# Designing a minibinder against an McjB domain protein

The target is a Bacillaceae protein containing the C-terminal domain of the microcin J25-processing protein McjB.

Target sequence: MPRVIRKVKKFIKMDFKLKCLMMEAFIFLARGRFLKLLPFAKVAPSLGEESMETEVQVNGNEKMIKDVSLAIETMSKYTFWESACLVQAIAATRMLNRRKIPTTLYLGIARDPAGKMEAHAWVRSGSHYVTGARGKQRFTVVNTFAGGMSKRGEKNEGIRRN

Starting binder sequence: MDAAARRAILRGLREARRNAKTPEGRARYLKVARKGVRYLAADNDNGTRPWSDEDVDRFVAALEYLMPDGPPVPIDWV

Every structure and effect described here is computed rather than measured.

## 1. Position 75

The first design puts tyrosine in place of Ile75, a binder loop residue touching target Met117, Glu118 and Ala119. It likely ties on predicted binding, so the starting sequence remains the working design. Tyr75 trades those contacts for a backbone hydrogen bond to target Lys36, and gains and losses elsewhere appear to cancel.

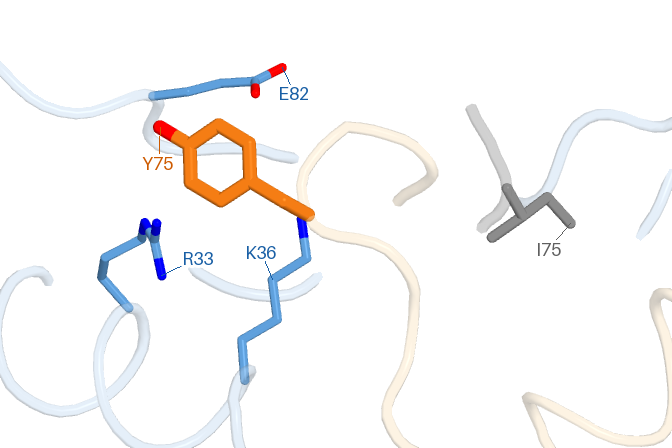
Tyrosine (orange) in place of Ile75 (gray, overlaid), with target Arg33, Lys36 and Glu82 (blue). In every panel, a dashed line is a polar contact in that particular model; the text follows the consensus of the predictions, so the two can differ.

## 2. Position 13

Next comes isoleucine in place of Leu13, a first-helix residue with no lasting target contact. In silico, this looks like an upgrade, and it is carried forward. Ile13 also stays off the target, so the contacts do not explain the gain.

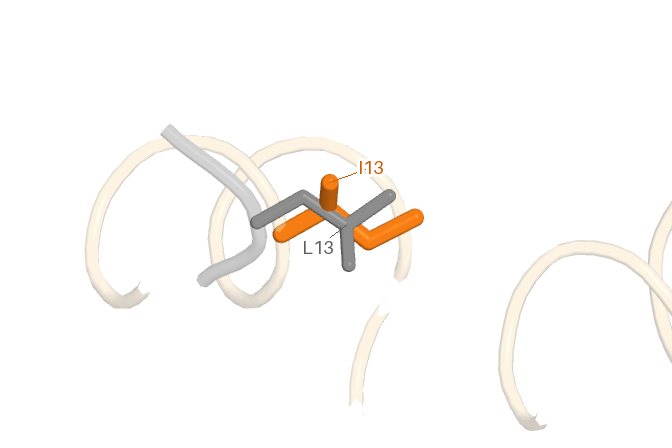
Isoleucine in place of Leu13, with no target residue close enough to show.

## 3. Positions 59 and 63

This design has leucine in place of Phe59 and isoleucine in place of Leu63, in the third helix. Both original residues touch target Val142, and Phe59 also covers target Ile109, Met117 and Thr140. The pair pushes predicted binding sharply downward and is discarded. Ile63 keeps its contact, but Leu59 reaches only Ile109. Losing the broad aromatic ring is a plausible cause, though neither mutation is tested alone.

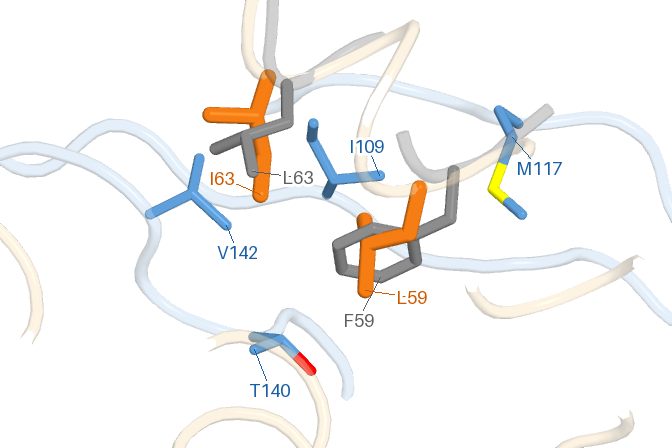
Leucine in place of Phe59 and isoleucine in place of Leu63, with target Ile109, Met117, Thr140 and Val142.

## 4. Position 55

Glutamate goes in place of Asp55, which forms a salt bridge from the third helix to target Arg111. Predicted affinity improves, and the mutation joins the working design. Glu55 keeps the bridge and also touches target Gly115, while binder Arg49 gains hydrogen bonds to the backbone of target Asp112 and Pro113. The longer side chain probably fits this target loop better.

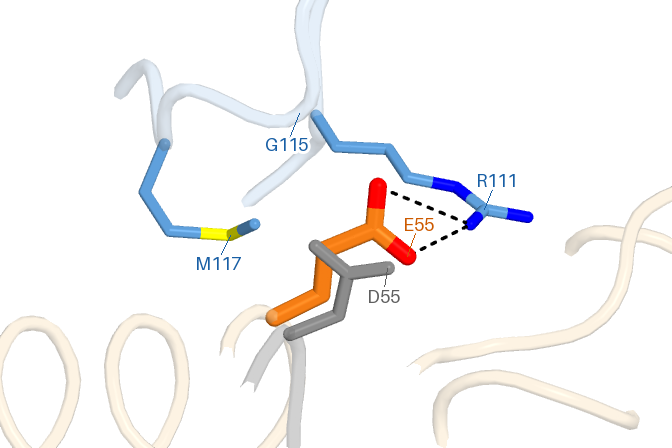
Glutamate in place of Asp55, with target Arg111, Gly115 and Met117.

## 5. Positions 49 and 66

Here tyrosine stands in place of Arg49, a loop residue contacting target Arg111 through Pro113, and phenylalanine in place of Leu66, which meets target Ile109. The variant is predicted to perform on par with the working design and is not kept. Tyr49 holds only Arg111, while Phe66 adds target Phe40, Leu107 and Ala119. Wider hydrophobic contact may offset the lost hydrogen bonds.

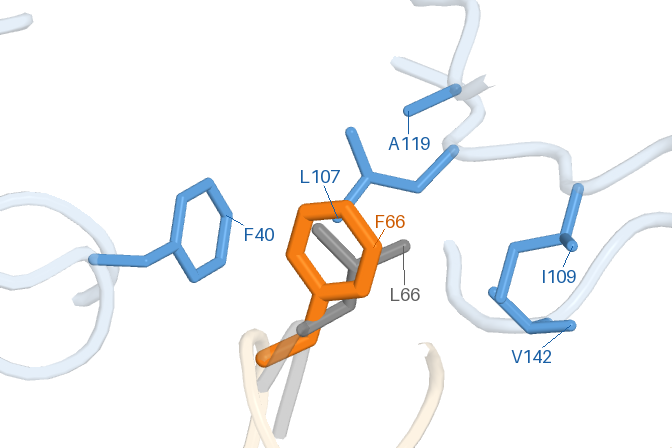
Phenylalanine in place of Leu66, with target Phe40, Leu107, Ile109 and Ala119.

## 6. Position 14

Lysine goes in place of Arg14, which hydrogen-bonds from the first helix to target Ser51. In the model, this form performs on a par with the working design, which stands. Lys14 keeps that bond, adds another to target Asn143 and forms a salt bridge with target Glu50. These additions may only repay the cost of displacing water.

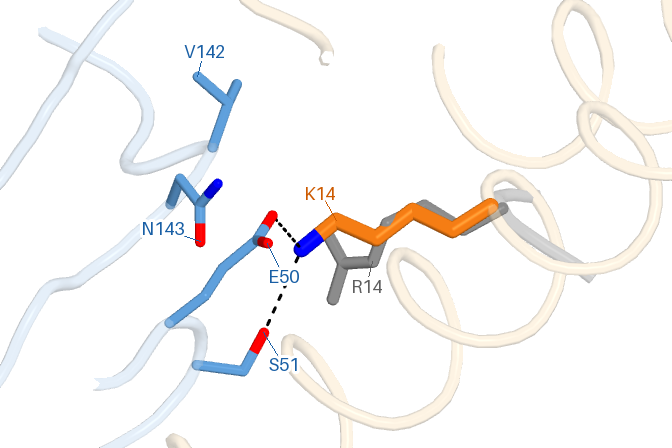
Lysine in place of Arg14, with target Glu50, Ser51 and Asn143.

## 7. Position 76

This design puts glutamate in place of Asp76, a tail residue with a salt bridge to target Lys116 and a backbone hydrogen bond to target Ala119. It likely ties on computed binding and is set aside. The bridge disappears while the backbone bond survives, suggesting that the bridge contributes little.

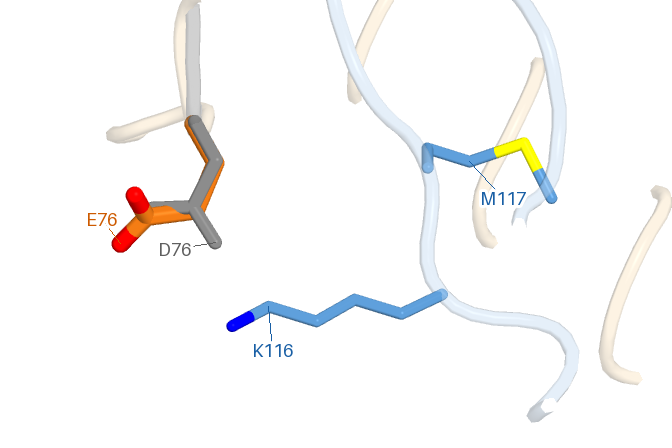
Glutamate in place of Asp76, with target Lys116 and Met117.

## 8. Position 55

Now tyrosine goes in place of Glu55, the partner of target Arg111 and Gly115. Computationally, this looks like a large downgrade, so glutamate stays. Tyr55 lies against target Arg111 and Met117 but cannot form a salt bridge, and several polar contacts elsewhere vanish. Negative charge here probably matters more than bulk.

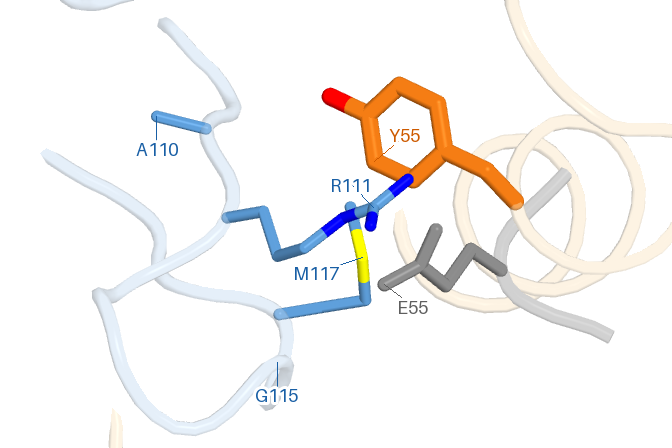
Tyrosine in place of Glu55, with target Arg111, Gly115 and Met117.

## 9. Positions 74 and 76

The tail receives aspartate in place of Pro74, which has no stable target contact, and lysine in place of Asp76, the partner of target Lys116 and Ala119. Together they push predicted binding upward, and both are kept. Asp74 gains no contact, and Lys76 retains only the backbone bond to Ala119. The contacts leave the gain unexplained, and neither mutation can be credited alone.

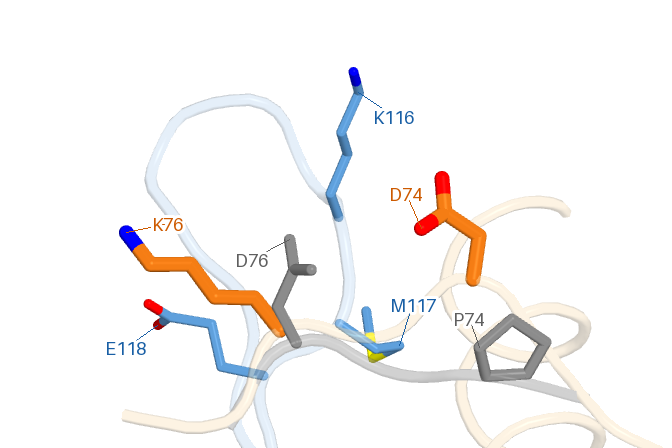
Aspartate in place of Pro74 and lysine in place of Asp76, with target Lys116, Met117 and Glu118.

## 10. Positions 58 and 77

This design has glutamate in place of Arg58 and lysine in place of Trp77. From the third helix, Arg58 hydrogen-bonds to the backbone of target Gly115 and touches Met117; in the tail, Trp77 nestles among target Lys36, Leu86, Leu107 and Ala119. Modelled affinity is severely compromised, and the pair is dropped. The binder shifts, Glu58 pairs with target Arg111, and Lys77 finds no lasting partner. Lysine probably cannot replace a large ring in this mostly hydrophobic site, though either mutation could contribute.

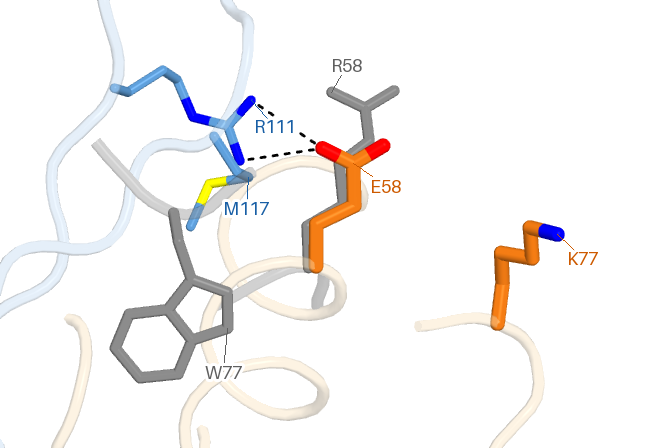
Glutamate in place of Arg58 and lysine in place of Trp77, old binder overlaid, with target Arg111 and Met117.

## 11. Position 58

Glutamate in place of Arg58, the contact for target Gly115 and Met117, now comes alone. The variant is predicted to perform worse than the working design and is rejected. Glu58 still touches Met117 but exchanges the Gly115 bond for a salt bridge to target Arg111, perhaps displacing binder Arg49, which loses contacts there. The milder loss suggests that removing Trp77 adds its own penalty in design 10.

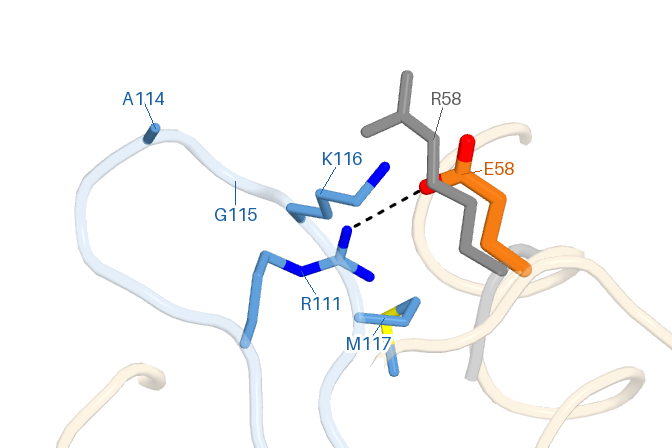
Glutamate in place of Arg58, with target Arg111, Gly115 and Met117.

## 12. Positions 63 and 76

Phenylalanine goes in place of Leu63, which touches target Val142, and leucine in place of Lys76, whose backbone bonds to target Ala119. This form is expected to perform worse than the working design, which is retained. Both contacts persist, leaving the loss unexplained. Crowding by the ring or an exposed leucine could be responsible.

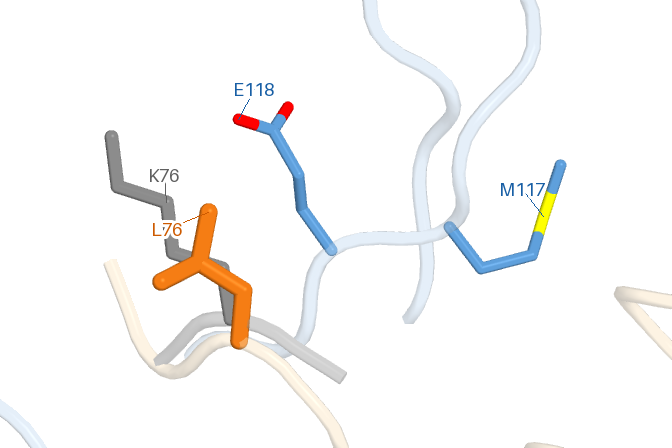
Leucine in place of Lys76, with target Met117 and Glu118.

## 13. Position 45

This design puts asparagine in place of Asp45, a loop residue salt-bridged to target Arg111. It likely ties on predicted binding and is not adopted. Asn45 makes no persistent target contact, so the bridge seems dispensable, perhaps because binder Glu55 already pairs with Arg111.

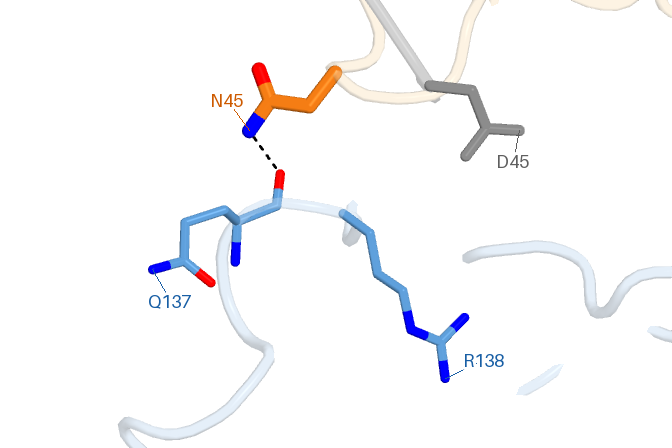
Asparagine in place of Asp45, old binder overlaid, with target Gln137 and Arg138.

## 14. Position 11

Tyrosine goes in place of Arg11, a first-helix residue that only grazes target Asn162. In silico it looks like a wash, and arginine stays. Tyr11 settles on no target residue, so this position probably lies outside the useful interface.

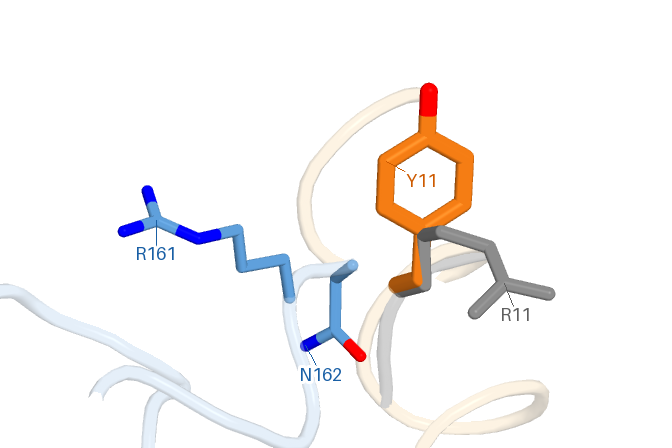
Tyrosine in place of Arg11, with target Arg161 and Asn162.

## 15. Position 45

Here glycine stands in place of Asp45, which pairs with target Arg111. The mutation leaves predicted binding about where it was and is not kept. Gly45 has no regular target contact, which again suggests that this side chain adds little.

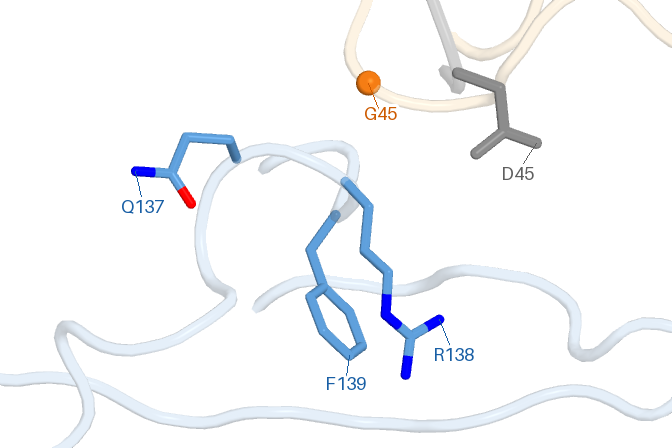
Glycine in place of Asp45, old binder overlaid, with target Gln137, Arg138 and Phe139.

## 16. Positions 49 and 75

Valine goes in place of both Arg49, which contacts target Arg111 through Pro113, and Ile75, which lies along target Met117 through Ala119. Predicted affinity is compromised, and neither mutation is kept. Val49 holds Arg111 but loses the bonds to Asp112 and Pro113, while Val75 reaches only Ala119. Similar losses are tolerated in designs 1 and 5, so the trouble may be their combination or the lack of compensating contacts.

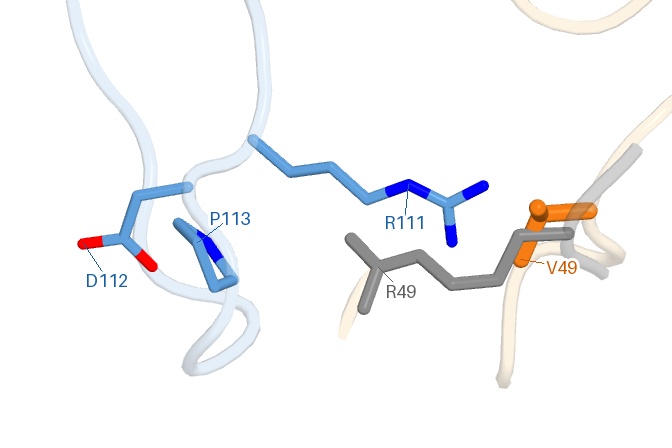
Valine in place of Arg49, with target Arg111, Asp112 and Pro113.

## What this target wants

The best overall is design 9, predicted to bind far better than the start. It carries isoleucine in place of Leu13, glutamate in place of Asp55, aspartate in place of Pro74 and lysine in place of Asp76.

Final binder sequence: MDAAARRAILRGIREARRNAKTPEGRARYLKVARKGVRYLAADNDNGTRPWSDEEVDRFVAALEYLMPDGPPVDIKWV

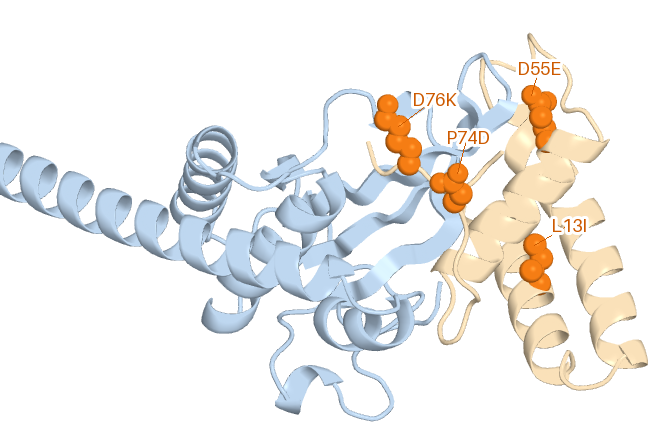
The final complex, with the target pale blue, the binder pale orange and the mutated side chains as orange spheres.

The predictions favor a hydrophobic third-helix face over target Ile109, Met117 and Val142, with aromatic Phe59 and aliphatic Leu63. In the binder's tail, they favor the large ring of Trp77 beside target Leu86 and Leu107, with backbone hydrogen bonds to target Ala119. Around target Arg111, they favor an acidic side chain at binder position 55, preferably glutamate, while binder Arg58 and possibly Arg49 secure the neighboring target backbone.

They disfavor tyrosine at binder position 55, glutamate at 58 and lysine at 77. They also disfavor the paired mutations tried at 59 and 63, at 63 and 76, and at 49 and 75. Binder positions 11, 14 and 45 tolerate the substitutions tried. Ile13 and the combination of Asp74 with Lys76 improve predicted binding without new target contacts, so contacts alone are an incomplete guide.